Q: What is the target?

A: It is a lipocalin-like domain-containing protein from Bacteroidota, possibly just one domain of the full protein. The site lies mostly on beta strands and adjoining loops, mixing hydrophobic and polar side chains with several acidic ones.

Q: We start from an 87-residue helical minibinder and these sequences.

Target: MKSKLFSLALLILIIAGCKKEDETSTPIAPVGCSSILPNKLSVKVDGQSWCADQTCFGDLAIVMTINGINSNGSTLTLELDDFTPGTYPINQDQNHILYTSSLAMAYESTNSNAGTLVITSNDTTSNLIKGTINSTLHNPLGGDVALTEGTFSIYYTE

Starting binder: DDDDDDRREYRRDIRLALAELQSEAASFLIAAKANGSNNIDEFRRRFQREVDGLAEYFEKRYNEDAGDKYRIRAERFFDFIMEHFRN

Co-folded model of the target and the binder:
Amino acid sequence: MKSKLFSLALLILIIAGCKKEDETSTPIAPVGCSSILPNKLSVKVDGQSWCADQTCFGDLAIVMTINGINSNGSTLTLELDDFTPGTYPINQDQNHILYTSSLAMAYESTNSNAGTLVITSNDTTSNLIKGTINSTLHNPLGGDVALTEGTFSIYYTE
Amino acid sequence: DDDDDDRREYRRDIRLALAELQSEAASFLIAAKANGSNNIDEFRRRFQREVDGLAEYFEKRYNEDAGDKYRIRAERFFDFIMEHFRN
Repeated sequence: MKSKLFSLALLILIIAGCKKEDETSTPIAPVGCSSILPNKLSVKVDGQSWCADQTCFGDLAIVMTINGINSNGSTLTLELDDFTPGTYPINQDQNHILYTSSLAMAYESTNSNAGTLVITSNDTTSNLIKGTINSTLHNPLGGDVALTEGTFSIYYTE
Repeated sequence: DDDDDDRREYRRDIRLALAELQSEAASFLIAAKANGSNNIDEFRRRFQREVDGLAEYFEKRYNEDAGDKYRIRAERFFDFIMEHFRN
């Protein structure tokens, strides 16, 4: 698990000199993920910042899907049944989340531990949907991961 | 009723099949970034073969609607991924 993300963080610190010469190690939570993409999807995965900085898009075809890929290869996919302002459950049957780690371990939302989806707005003129997510995801072999402080702002295609 | 139960079952199966496809695409993108462009035409052919095979599987396992839904979602996902390579 301590793979490419750890190595990348080490490389960034060496190159950028962000360690501040005062020799503060990186025991502090990573700085927030920053993405230049127009679509934003970010979350904390077990307290560690994650964002869709490689690819981020939304599509309303059969259902509303929001897809994000992090440059370390991990992915986050939301399959939304609800896309009008409101608060809704996240589980296996209604508003589903799938997180695939950089080691290809897939965690999904469950009925036994439902999460929370908040749609804060959906401007159907510009096709811009915004909201938040919090959910504990499960894999039979890998156990649980907690998604907290999740936010999205997505221009979706139809 | 029975139609609702079938739709719920293949919806979940489609979701899992898409997750595998998405993980494969993510791996391809990372490899392309790290080593320069990979053979995009070969990736496109593998992607299409996999999508066609799984769409046929869903059609035979469940019904035509299941096959169509998988294909639509998979091909739209691929189009978004390929836009990344164009831009």

How does it sit, and what is the evidence?

A: Binder helices 1 and 3 face the target. All structures and effects on binding here are computed predictions, not laboratory measurements. Each candidate is built from and compared with the reference, the best design so far, initially the starting binder. Mutations always refer to the binder.

Q: What does Arg11Lys/Leu29Tyr do in helix 1?

A: Predicted binding is weaker. Arg11 forms salt bridges with target Glu79 and Asp81, whereas lysine keeps only Asp81, perhaps because it lacks arginine's broad charged tip. Leu29 merely grazes the target, and tyrosine adds a hydrogen bond to target Gln54, yet the pair is a net loss.

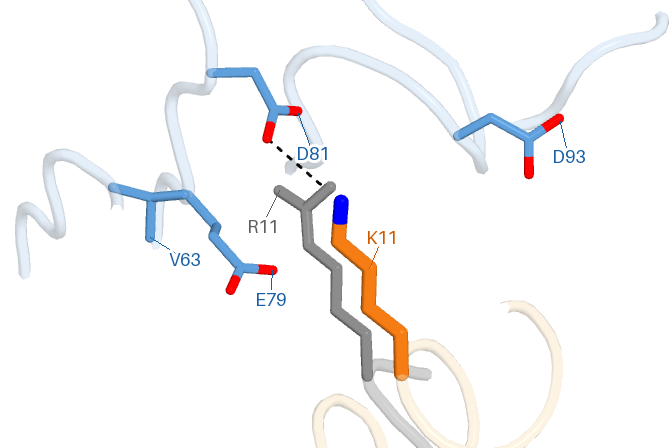
Arg11Lys near target Glu79 and Asp81, with the old side chain gray, the new one orange and target residues blue. Dashes in these pictures mark polar contacts in a single prediction; the discussion ignores those that don't recur across predictions.

Q: And Phe77Tyr/Phe80Trp, in helix 3?

A: The modelled interface deteriorates sharply, with no reliable placement of the binder. In the reference, both phenylalanines rest against target Phe57. An added hydroxyl or a larger ring may fit poorly there, but the two effects cannot be separated.

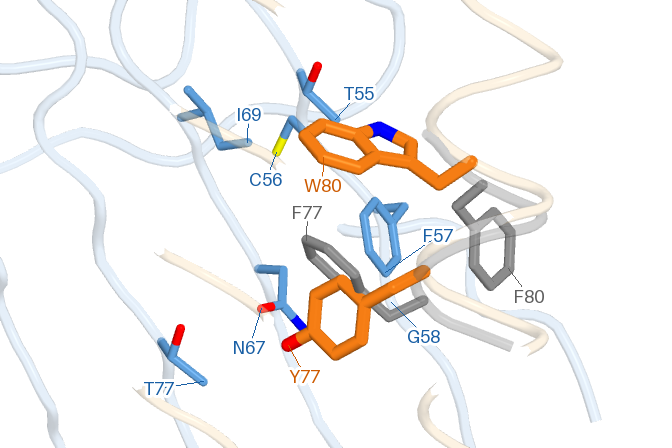
Phe77Tyr/Phe80Trp with target Phe57, Asn67 and Ile69.

Q: How does Gln22Leu/Ile30Gln/Arg73His fare?

A: Predicted binding is about the same, so the reference stays. In helix 1, Leu22 trades glutamine's hydrogen bonds to target Asn67 and Thr77 for packing against Asn67, Ile69 and Thr75, while Gln30 gains a hydrogen bond to the backbone of target Asn72. In helix 3, His73 loses arginine's salt bridge to target Glu79. The binder shifts, and gains may offset losses.

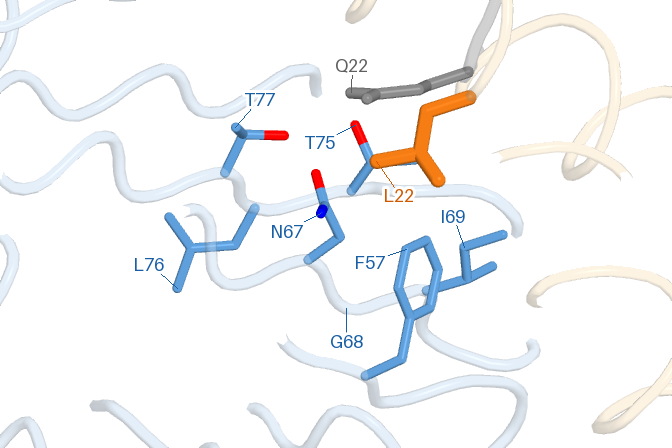
Gln22Leu with target Asn67, Ile69, Thr75 and Thr77.

Q: What about Arg15Tyr/Leu29Ile?

A: This pair is expected to hurt badly, and the binder's position becomes uncertain. The original Arg15 lies against target Glu79 and His96, forming a salt bridge with the first and a hydrogen bond with the second. Tyrosine removes the charge and must accommodate a hydroxyl at the end of a rigid ring. That could matter more than changing the peripheral Leu29, though neither mutation is tried alone.

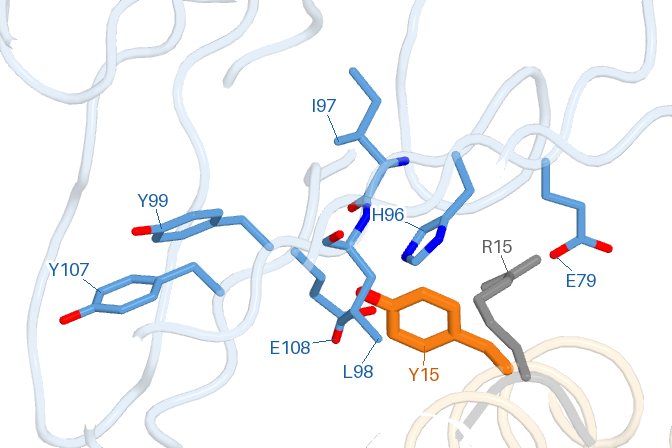
Arg15Tyr with target Glu79, His96 and Leu98.

Q: What happens with Arg12Met/Phe77Asp?

A: The modelled interface deteriorates. Met12, in helix 1, packs against target Leu98 and Glu108 but cannot replace arginine's salt bridge to Glu108. Asp77 still touches target Phe57, putting a charge where an aromatic partner used to be. The binder also shifts, and its Arg11 loses target Asp81.

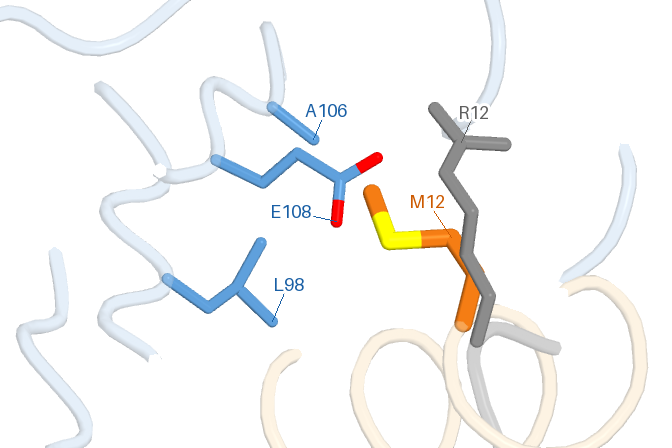
Arg12Met with target Leu98 and Glu108.

Q: Where does Arg15Leu/Lys60Arg lead?

A: Predicted binding is stronger, and this candidate becomes the reference, carrying both mutations forward. Leu15 gives up arginine's polar bonds but still packs against target Glu79 and His96, and it adds Leu98. Binder Leu16 now reaches target Leu98 too. Position 60, in helix 2, has no lasting target contact before or after, so hydrophobic packing at 15 is the likelier explanation, though it is not isolated.

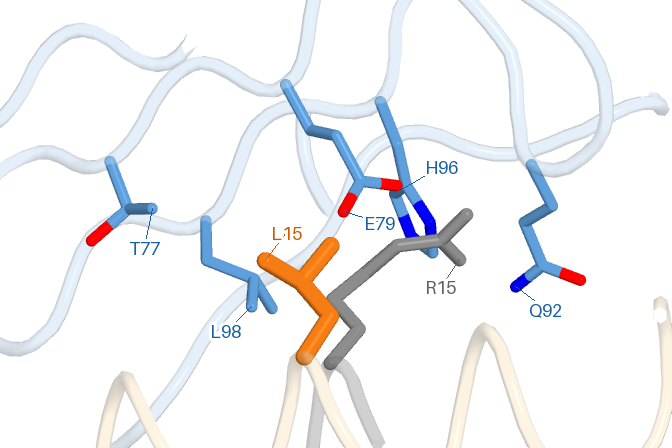
Arg15Leu with target Glu79, His96 and Leu98.

Q: What is the effect of Arg11Lys/Ala19Pro/Arg76Leu?

A: Predicted binding is much weaker, and the binder adopts a different pose. Lys11 again keeps a salt bridge only to target Asp81. Pro19 touches target Leu98 as alanine does, but proline lacks a backbone hydrogen-bond donor and may distort helix 1. In helix 3, Leu76 exchanges arginine's salt bridge to target Asp59 and hydrogen bond to Thr157 for packing on Phe57.

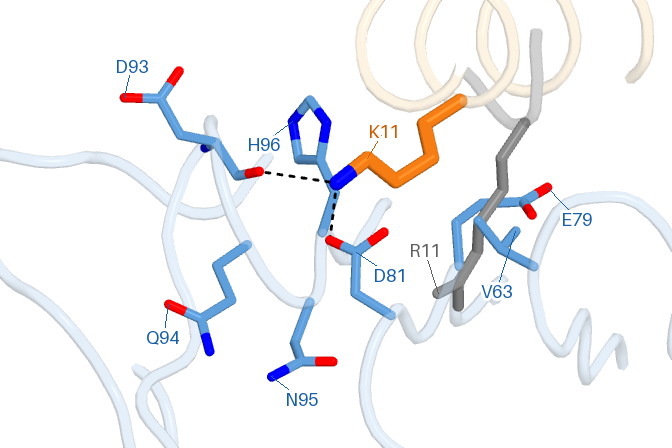
Arg11Lys with target Val63, Glu79, Asp81 and Asp93.

Q: How about Leu15Lys/Arg76Asn/Phe77Val?

A: Together they are expected to hurt severely, leaving no dependable model of the complex. Lysine brings charge back where Leu15 meets target Leu98, asparagine cannot form Arg76's salt bridge to target Asp59, and valine offers target Phe57 less surface than Phe77 does. Any of these could contribute.

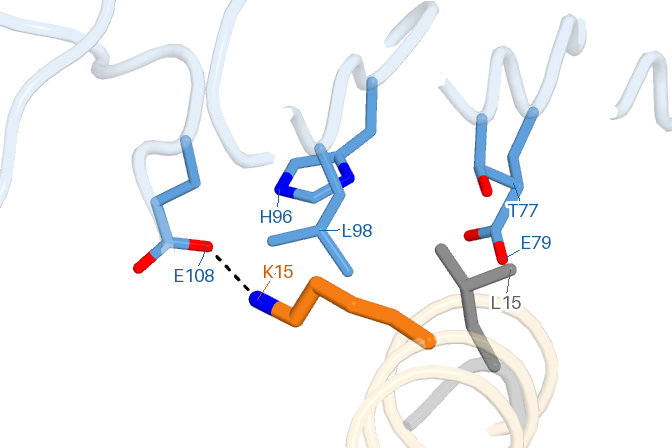
Leu15Lys with target Glu79, His96 and Leu98.

Q: What does Arg12Ile/Glu42Ser do?

A: The modelled interface deteriorates greatly, with no clear binding position. In the reference, Arg12 lies against target His96 and pairs with Glu108, a reach and charge that isoleucine lacks. Glu42, in helix 2, has no persistent target contact, so suspicion falls on position 12, although an effect on the binder's fold remains possible.

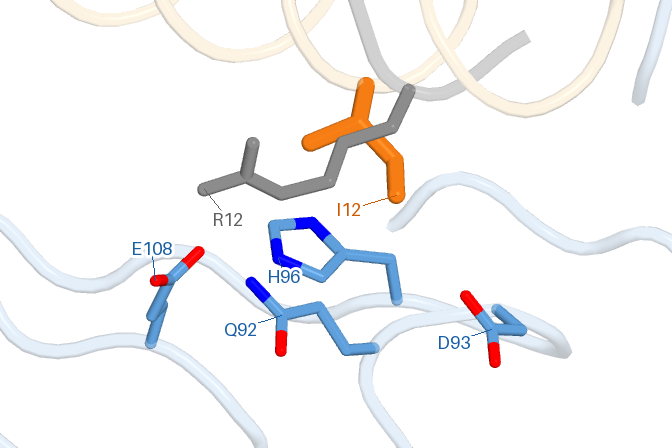
Arg12Ile with target Asp93, His96 and Glu108.

Q: And Leu15Val/Phe80His?

A: Predicted binding is weaker. Val15 touches the same target residues as leucine, but it is shorter and less suited to a helix. His80 keeps target Phe57 and hydrogen-bonds to Asp59, while losing phenylalanine's contact with Thr157. Binder Arg11 also loses its salt bridge to target Glu79. Reduced hydrophobic packing is a plausible cause.

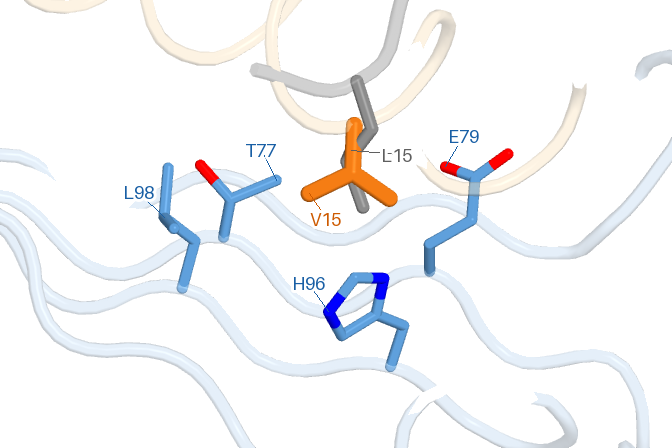
Leu15Val with target Glu79, His96 and Leu98.

Q: What comes of Ala19Tyr/Ser23Gln?

A: The pair is expected to hurt a great deal, and the binder finds no convincing position. Ala19 and Ser23 are small residues a turn apart on helix 1, touching target Leu98 and Thr100 respectively. Larger side chains may keep the helix from lying close to the strands.

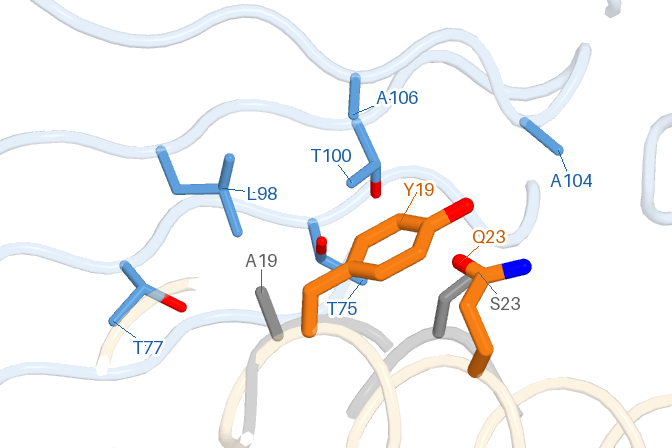
Ala19Tyr/Ser23Gln with target Thr77, Leu98 and Thr100.

Q: How does Arg12Asn/His84Phe compare?

A: Predicted binding is far weaker, and the pose is unresolved. Asparagine cannot reproduce Arg12's salt bridge to target Glu108. Near the end of helix 3, His84 hydrogen-bonds to the side chain and backbone of target Gln54, which a phenylalanine ring cannot do. Both losses may matter.

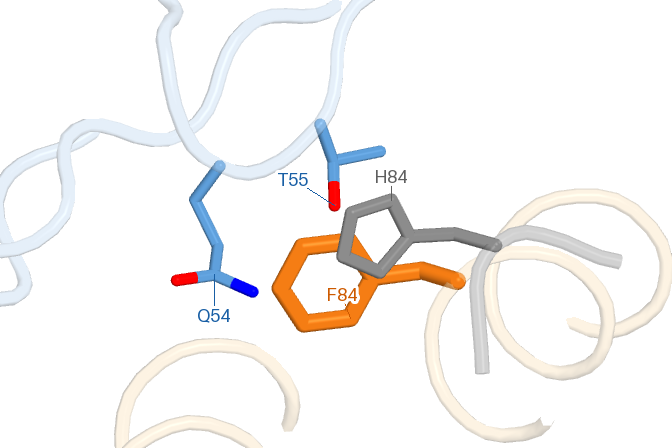
His84Phe with target Gln54 and Thr55.

Q: What about Arg12His/Leu15Phe/Ile30Pro?

A: The modelled interface deteriorates markedly. Phe15 actually extends leucine's packing to target Thr77 and Ile97. However, His12 reduces the salt bridge with target Glu108 to a hydrogen bond, and Pro30 loses isoleucine's contacts with target Ser71 and Asn72 and may disturb helix 1. Those costs could mask any benefit from the ring.

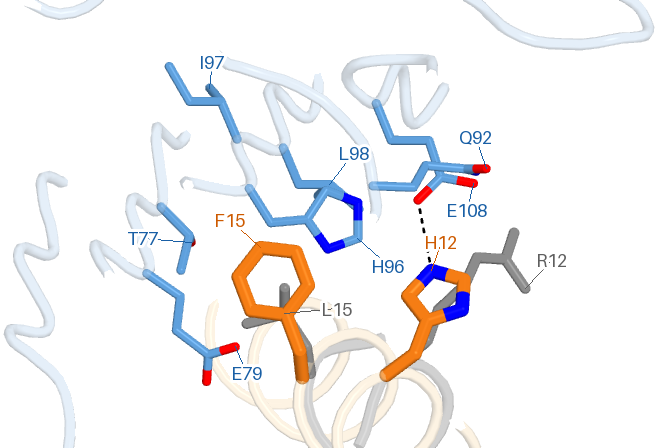
Leu15Phe/Arg12His with target Thr77, His96, Ile97 and Glu108.

Q: What happens with Gln22Phe/Arg73Gln?

A: Predicted binding is much weaker, with no trustworthy pose. In the reference, Gln22 fits against target Asn67, Ile69 and Thr75 and hydrogen-bonds to Thr77, while Arg73 pairs with target Glu79. The earlier Leu22/His73 candidate gives up such polar bonds without a net loss, so crowding by the phenylalanine ring is a reasonable guess.

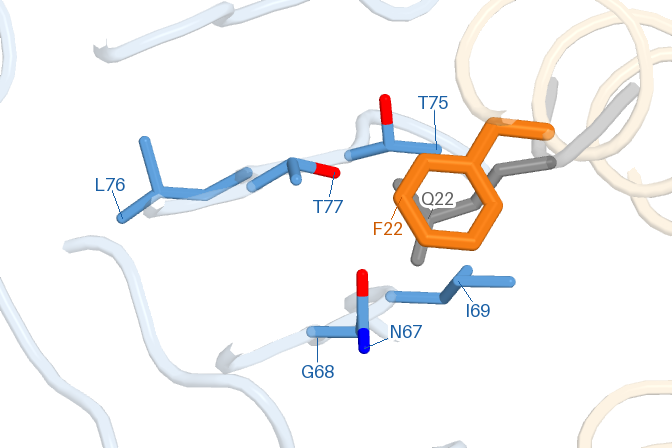
Gln22Phe with target Asn67, Ile69, Thr75 and Thr77.

Q: And Leu15Phe/Leu16Arg/His84Tyr?

A: This combination is expected to help, and it becomes the reference. Phe15 again spreads across target Thr77, Glu79, His96, Ile97 and Leu98. Arg16 trades leucine's packing on Leu98 for a salt bridge to target Glu108, while binder Arg12 switches from Glu108 to target Asp93. Tyr84 leaves target Gln54 to pack against Thr55 and Phe57 and hydrogen-bond to the Cys56 backbone.

No single mutation can take the credit. Still, Phe15 makes the same contacts as in the His12/Pro30 candidate, suggesting that its companions cause that earlier loss.

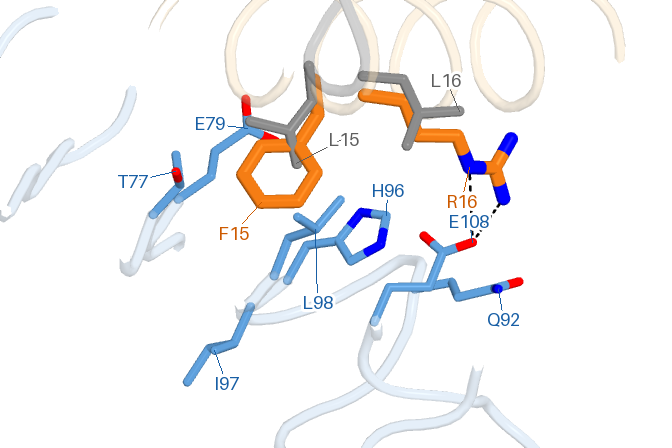
Leu15Phe/Leu16Arg with target Thr77, His96, Leu98 and Glu108.

Q: Which design is best overall?

A: That candidate, which carries Arg15Phe/Leu16Arg/Lys60Arg/His84Tyr relative to the start. Its predicted binding is far stronger than the starting binder's, and its interface is modelled with confidence.

Final binder: DDDDDDRREYRRDIFRALAELQSEAASFLIAAKANGSNNIDEFRRRFQREVDGLAEYFERRYNEDAGDKYRIRAERFFDFIMEYFRN

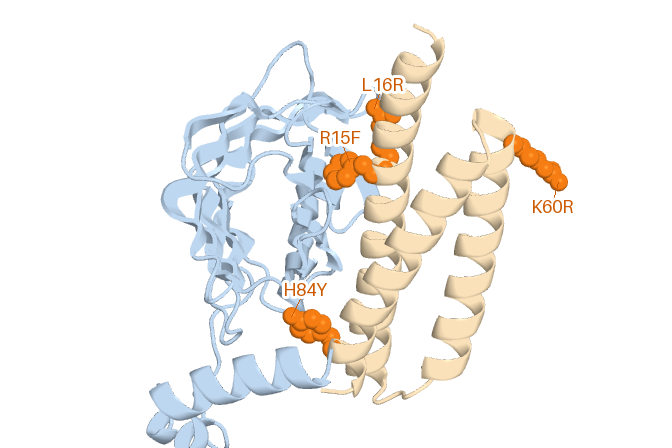
The whole final complex, with the target pale blue, the binder pale orange and side chains that differ from the start as orange spheres.

Q: What does this target want from a binder?

A: The predictions favor hydrophobic packing flanked by positive charge, though advice on individual positions is inferred from combined mutations. On helix 1, they favor phenylalanine or leucine at 15, beside target His96 and Leu98, and arginines at 11, 12 and 16 facing target Glu79, Asp81, Asp93 and Glu108. Small residues suit 19 and 23, and a medium-sized one, glutamine or possibly leucine, suits 22.

On helix 3, they favor Phe77, Phe80 and Tyr84 gathered around target Phe57, with Arg76 paired to target Asp59. Arg73 pairs with target Glu79 but appears less essential.

They disfavor replacing Arg11, Arg12 or Arg76, putting proline in helix 1, adding bulk at 19, 22 or 23, and swapping out Phe77 or Phe80. Even similar side chains may not be interchangeable: the candidates with tyrosine at 15 or phenylalanine at 84 are both predicted to bind poorly.